The starting design was a nanobody that sat with its CDR2 against a strand of the target, an Mth938-like domain-containing protein from Archaeoglobales, while CDR1 and CDR3 reached the neighboring loops.

Target sequence: MRVESYSFGRIKINGKVYTNDVVVSQDRVINSSWWRKEGHNVHLEDIHEILNAKPEVVVFGTGSSGLMKVSKAVIDELKQRGIEVIQQPTSQAVQTFNRLVEEGKKVVLAAHLTC

Starting nanobody: QVQLVESGGGLVQAGGSLRLSCAASGLTVSSYRMAWFRRAPGKEREFVAAIASVTGDTYYADSVKGRFTISRDHAKNTVSLQMNSLRPEDTAVYYCAAQRRSYAGPYYSPEDYDYWGQGTRVTVSA

A model of the two together, with the target as the first chain:
């Protein structure tokens, strides 16, 4: 998998454009419409697909302005399972995801596309 | 072929310091979760410290937190354990370990580490 471009509200992955928040692994788009009850807050109920993917690392794209917050409960749960956590503005998060995929890591990008 | 070789152990008085080193070959230390474990006489192997492969985040057993520091050096391909304020209960054989499996369990479980060194002995006298 490769993120080819990202701009506000738009991400292109392996030739396909997505306009909703996404969860993508090194192998596939897991969720093309990643919805959270609190749009700028990630809680434990929002990460079941990330946990099921059992990645080495999850990269949270926090939006173009970095407004999405990942709760401490989520960070603690991921770390307790041996999953590394990176949080970055989405423009940087997509670059990190691509680099980790090229390095052969099992990685999930959970990207907020807007603010 | 992966090989981990520990060094830097020895005899030190309580309150003193030692620096352990783990030289790796056959793997790149920045690509693996690296850890230190120890085995005291008559006890089971226990977790000491770990450093995450991607982020470099560090984790410590409660008994050593604030006294021990794990670090890695990519250029030398080594992992180190700086041990300060040593106590007699820190007396143990110290082992370097590496975990390759990306979906492995907790950083503190020895069962989830694939590669092990032979150990270096640390003795802390009262």
């Amino acid at each position: 998998m490769r993120v080819e471009s990202y701009s506000f509200g738009r991400i292109k992955i392996n030739g396909k454009v997505y306009t909703n928040d996404v969860v993508v692994s090194q192998d596939r788009v897991i969720n093309s419409s990643w919805w959270r009850k609190e749009g700028h807050n990630v809680h434990l109920e929002d990460i079941h697909e990330i946990l099921n993917a059992k990645p080495e690392v999850v990269v949270f794209g926090t939006g173009s302005s970095g407004l999405m917050k990942v709760s401490k409960a989520v960070i603690d749960e991921l770390k307790q399972r041996g999953i590394e956590v990176i949080q970055q503005p989405t423009s940087q998060a997509v670059q990190t995801f691509n680099r980790l995929v090229e390095e052969g890591k099992k990685v999930v990008l959970a990207a907020h596309l807007t603010c | 072929q992966v090989q981990l070789v520990e060094s830097g152990g020895g005899l030190v008085q309580a309150g003193g310091s030692l620096r352990l080193s783990c030289a790796a070959s056959g793997l790149t230390v920045s690509s693996y979760r690296m850890a230190w474990f120890r085995r005291a006489p008559g006890k089971e192997r226990e977790f000491v410290a770990a450093i995450a492969s991607v982020t470099g985040d560090t984790y410590y057993a409660d008994s050593v937190k604030g006294r021990f520091t794990i670090s890695r050096d990519h250029a030398k391909n080594t992992v180190s354990l700086q041990m300060n304020s040593l106590r007699p209960e820190d007396t143990a054989v110290y082992y370097c370990a590496a975990q390759r499996r990306s979906y492995a369990g907790p950083y503190y479980s020895p069962e989830d580490y694939d590669y092990w060194g032979q150990g270096t002995r640390v003795t802390v006298s009262a």

Numbering is sequential along each chain, not by an antibody scheme. Binder residues A52 to T55 gathered around target E84, and binder D57 formed a salt bridge with target K79. In CDR1, S31 and R33 hydrogen-bonded to target K105 and G82, respectively. In CDR3, S102 rested on target E56 and K106, and Y103 on target K54. All structures here were computed, so every effect on binding is a prediction rather than a measurement.

## Candidate 1: positions 55 and 102

Adding T55→V and S102→R was predicted to make little difference to binding, and neither was kept. Valine lost threonine's side-chain hydrogen bond to target E84 but retained the backbone bond and the packing on E84 and I86. The arginine bonded to the backbone of target G104, at the price of approaching positively charged K105. The pose shifted, rearranging the CDR2 hydrogen bonds and breaking the salt bridge to target K79.

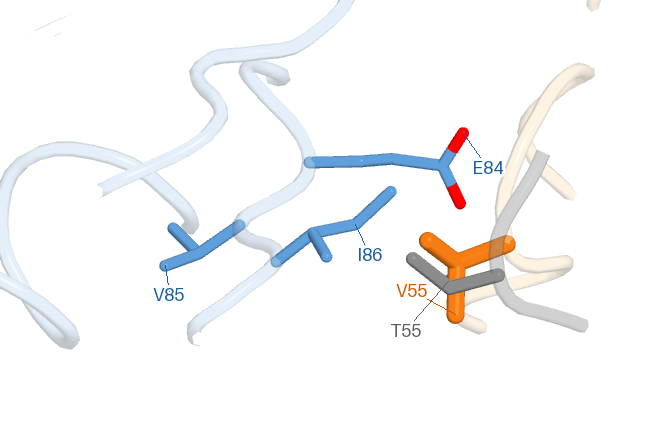
T55→V beside target E84, V85 and I86, with the old side chain gray, the new one orange and target residues blue. Each close-up shows one of several predicted models, with close polar atoms joined by dashes; the text counts only contacts that most of the models share.

## Candidate 2: positions 56 and 105

The binder was altered by G56→N and G105→I, and its modelled grip stayed about the same. Before and after, position 56 only grazed target E84, and position 105 target R81 and G82. Binder Y59 and A104 picked up contacts with target K79 and K54, respectively, without evident benefit, and the starting design stood.

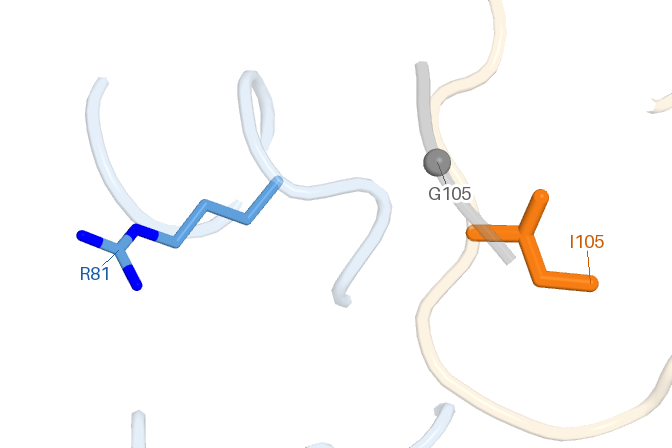
Binder G105→I near target R81.

## Candidate 3: positions 53 and 102

Introducing S53→A and S102→G increased the predicted affinity, making this the running best. Alanine preserved the backbone hydrogen bond to target E84. Glycine traded serine's packing on target E56 and K106 for a backbone hydrogen bond to E56, perhaps because it let the main chain approach more freely. Binder R101 gained a bond to the backbone of target E103, though near the like charge of target K105, and binder T55 slipped off target I86. Neither replacement can be credited alone.

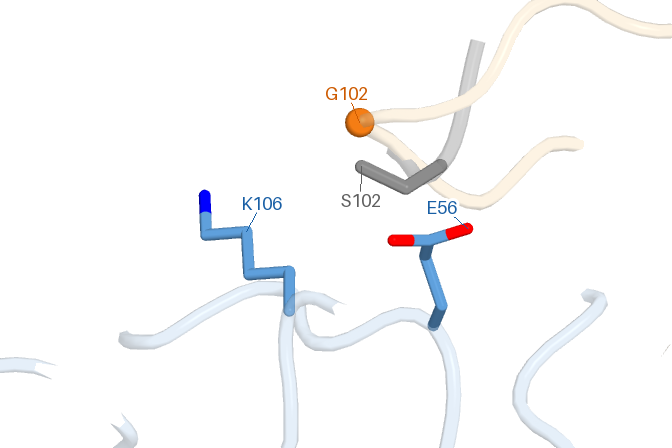
S102→G with target E56 and K106.

## Candidate 4: positions 55 and 102

With T55→L and G102→K, the computed affinity fell sharply. The binder could no longer be placed reliably, so there were no new contacts to read. Both replacements put longer side chains where the backbone had bonded to target E84 or E56, which makes crowding plausible.

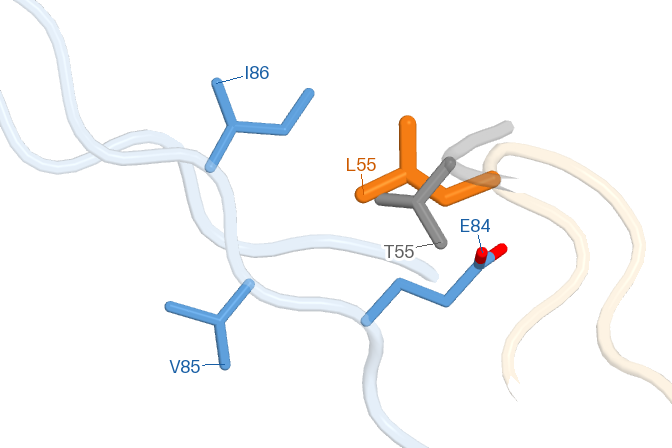
T55→L with target E84, V85 and I86.

## Candidate 5: positions 32 and 112

The variant carrying Y32→H and D112→N was predicted to outperform the running best, and both replacements were carried forward. Neither position touched the target consistently, before or after, so the effect was presumably indirect. Binder T55 returned to target I86, while binder Y103 settled against target K54 and hydrogen-bonded to the backbone of R81.

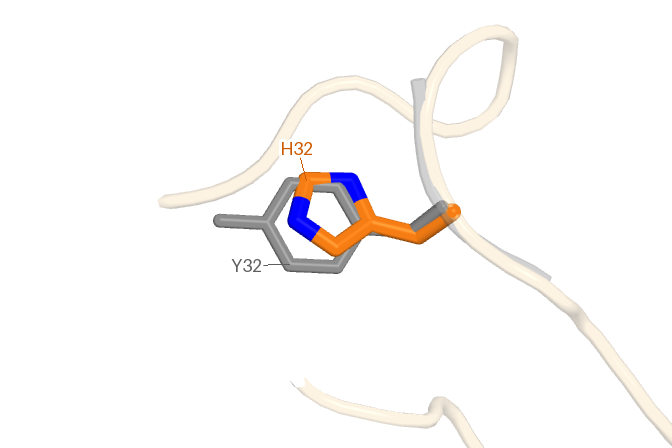
Y32→H, with no target residue near enough to draw.

## Candidate 6: position 55

Adding T55→S made the predicted binding much weaker. Serine kept both the backbone and side-chain hydrogen bonds to target E84 but lost the packing on E84 and I86. Binder V54 also came off target K105, and binder Y103 off target R81 and I83. Serine lacks only threonine's methyl group, and valine had been tolerated in candidate 1, so a compact branched shape probably mattered more than the hydroxyl.

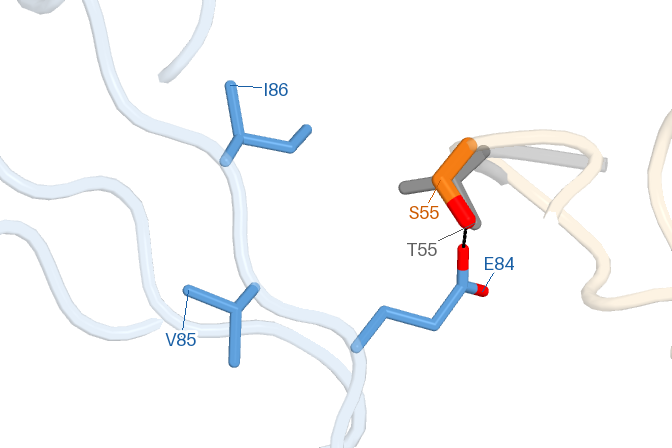
T55→S with target E84, V85 and I86.

## Candidate 7: position 102

Altering the binder by G102→P loosened its modelled grip. Proline lay against target E56 but did not make glycine's backbone hydrogen bond, as might be expected of a rigid residue with no amide hydrogen. Its neighbors R101 and Y103 lost their bonds to the target backbone at E103 and R81.

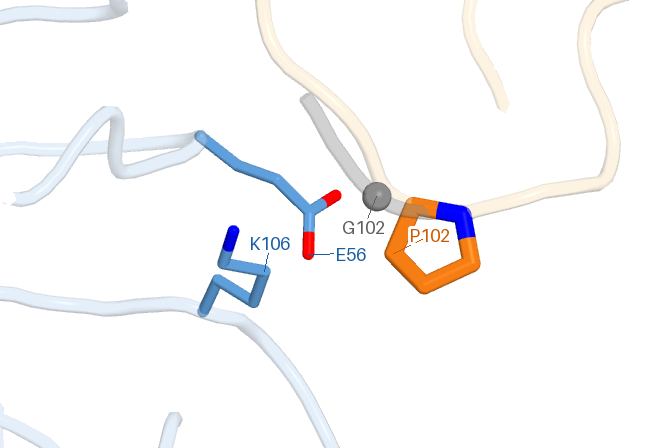
G102→P with target E56 and K106.

## Candidate 8: position 99

Introducing Q99→G raised the predicted affinity, and the replacement joined the running best. Neither residue made lasting contact with the target, but binder Y107 now packed against target G82. Removing the glutamine side chain may have given CDR3 room to lay that ring against the target's backbone.

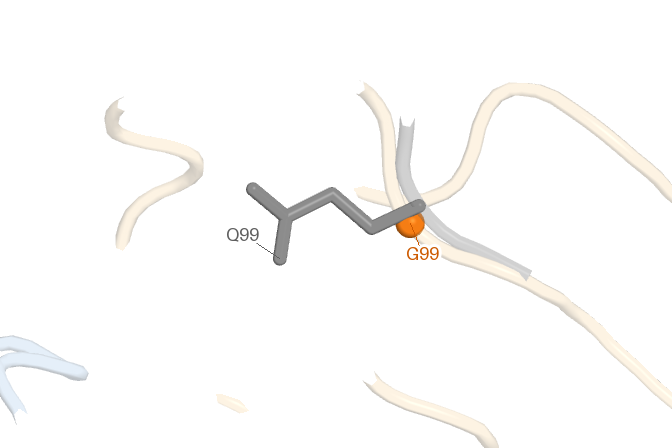
Q99→G, with no target residue close enough to show.

## Candidate 9: positions 102 and 107

When the binder received G102→A and Y107→F, its computed affinity dropped steeply. Phenylalanine still covered target G82. Alanine, however, merely brushed target E56, without the backbone bond, and binder Y103 left target P55. The contacts point toward position 102, although the loss of the tyrosine hydroxyl was not tested separately.

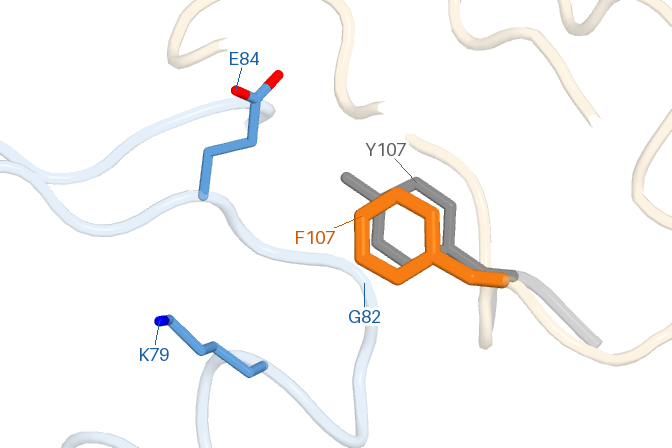
Y107→F with target K79, G82 and E84.

## Candidate 10: positions 33 and 56

The variant with R33→G and G56→N performed far worse than the running best in the predictions. The arginine's hydrogen bond to the backbone of target G82 vanished, binder Y107 lifted off that glycine, and binder Y103 lost target P55 and R81. Asparagine at 56 again hardly reached target E84 and had been tolerated in candidate 2, so the missing arginine was the likelier cause.

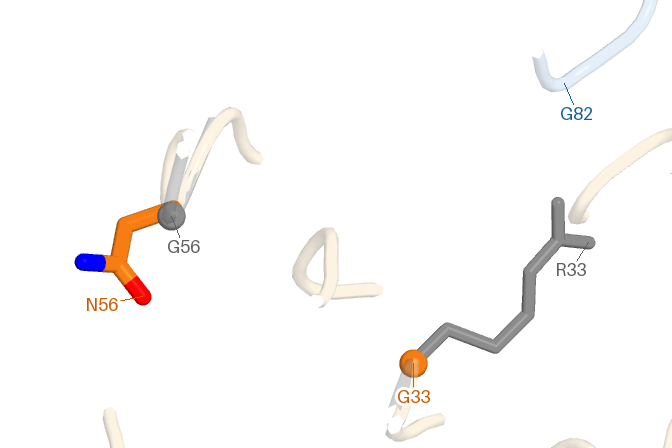
R33→G and G56→N with target G82.

## Candidate 11: position 102

Adding G102→F was predicted to weaken binding greatly. The ring found target K106, but the backbone bond to target E56 was gone, and neighboring binder Y103 lost its hold on target K54, P55 and R81. Bulk here seemed to gain a local contact by unseating the tyrosine.

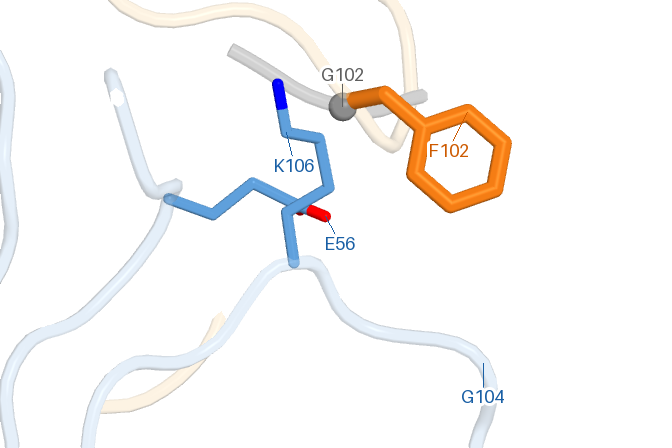
G102→F with target E56, G104 and K106.

## Candidate 12: positions 52 and 102

The binder was altered by A52→S and G102→F, and its modelled grip became much looser. Serine kept the packing on target E84 and added a hydrogen bond to it. Phenylalanine leaned on target E56 and K106, again without the backbone bond, and binder Y103 left target K54 and P55. Whatever the serine offered did not rescue the pair.

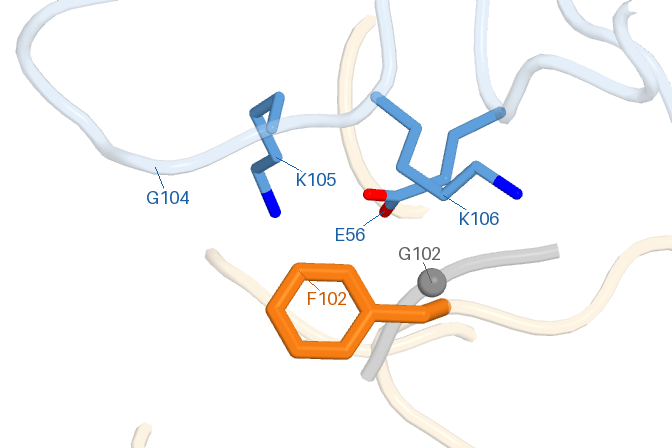
G102→F with target E56, G104, K105 and K106.

## Candidate 13: positions 32 and 102

Introducing H32→Y and G102→F greatly decreased the predicted affinity. The restored tyrosine, like the histidine, had no stable target contact. Phenylalanine again exchanged the bond to target E56 for packing on K106, and binder Y103 suffered the same losses as in candidate 11, so this said little about position 32.

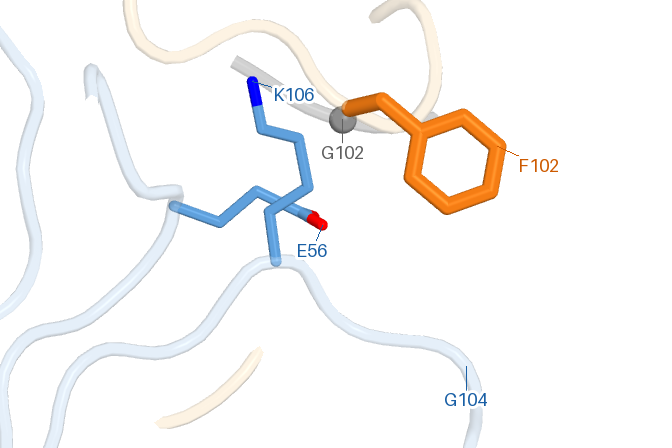
G102→F alongside target E56, G104 and K106.

## Candidate 14: positions 31 and 103

With S31→Q and Y103→S, the computed affinity fell. Glutamine retained the backbone hydrogen bond to target K105. The tyrosine had spanned target K54, P55 and I83 and bonded to the backbone of R81, whereas serine only skimmed target E56. That loss probably outweighed a new main-chain bond between binder G105 and target R81.

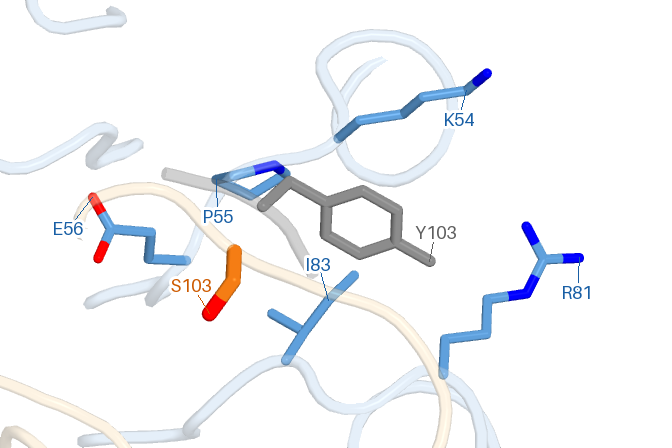
Y103→S with target K54, P55, E56, R81 and I83.

## Candidate 15: position 33

The R33→H variant was predicted to fare far worse than the running best. Histidine rested on target E84 but was apparently too short to bond to the backbone of target G82. Binder Y103 lost target K54, P55 and R81, although binder G105 gained a main-chain bond to R81. As in candidate 10, losing the arginine went with a disturbed CDR3.

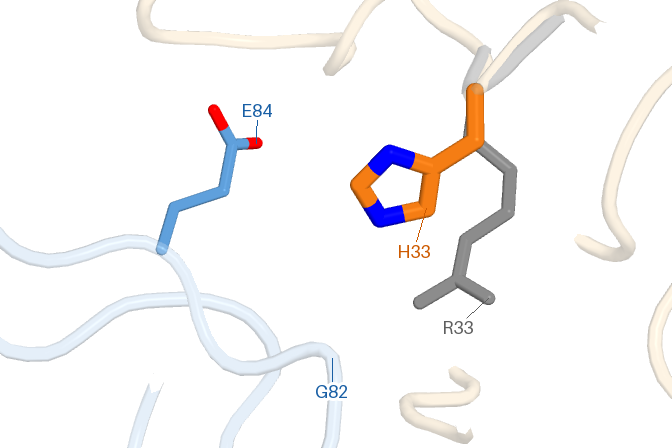
R33→H with target G82 and E84.

## The design and its interface

The best design overall was candidate 8: QVQLVESGGGLVQAGGSLRLSCAASGLTVSSHRMAWFRRAPGKEREFVAAIAAVTGDTYYADSVKGRFTISRDHAKNTVSLQMNSLRPEDTAVYYCAAGRRGYAGPYYSPENYDYWGQGTRVTVSA

It carried S53→A, S102→G, Y32→H, D112→N and Q99→G, and was predicted to bind far better than the start, with a confidently modelled interface.

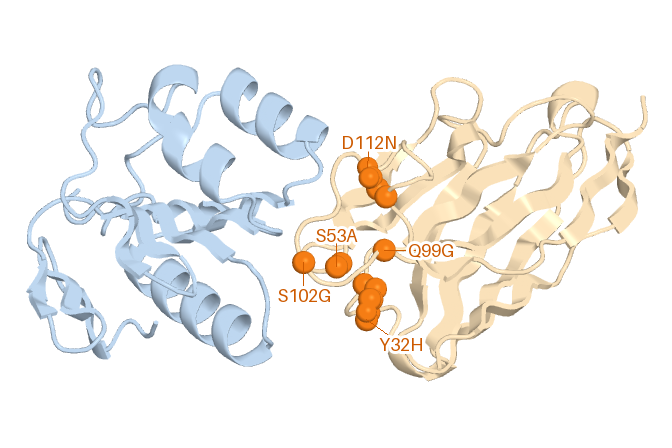
The final complex, with the target pale blue, the binder pale orange and side chains that differ from the start as orange spheres.

The predictions favored a binder whose CDR2 holds target E84 through backbone hydrogen bonds at positions 53 to 55. Hydrophobic V54 lay against target L100 and K105, and acidic D57 paired with target K79, though neither was varied. Position 55 did best with a small branched side chain, such as threonine, reaching target I86.

Against the target's loops, they favored arginine at binder position 33 for the backbone of target G82, glycine at 102 for the bond to target E56, and tyrosine at 103 across target K54, P55, R81 and I83. Glycine at 99 appeared to help the aromatic ring at 107 onto target G82. They argued against trimming position 55 to serine, shortening residue 33 or 103, or giving position 102 a side chain, even one that made new contacts.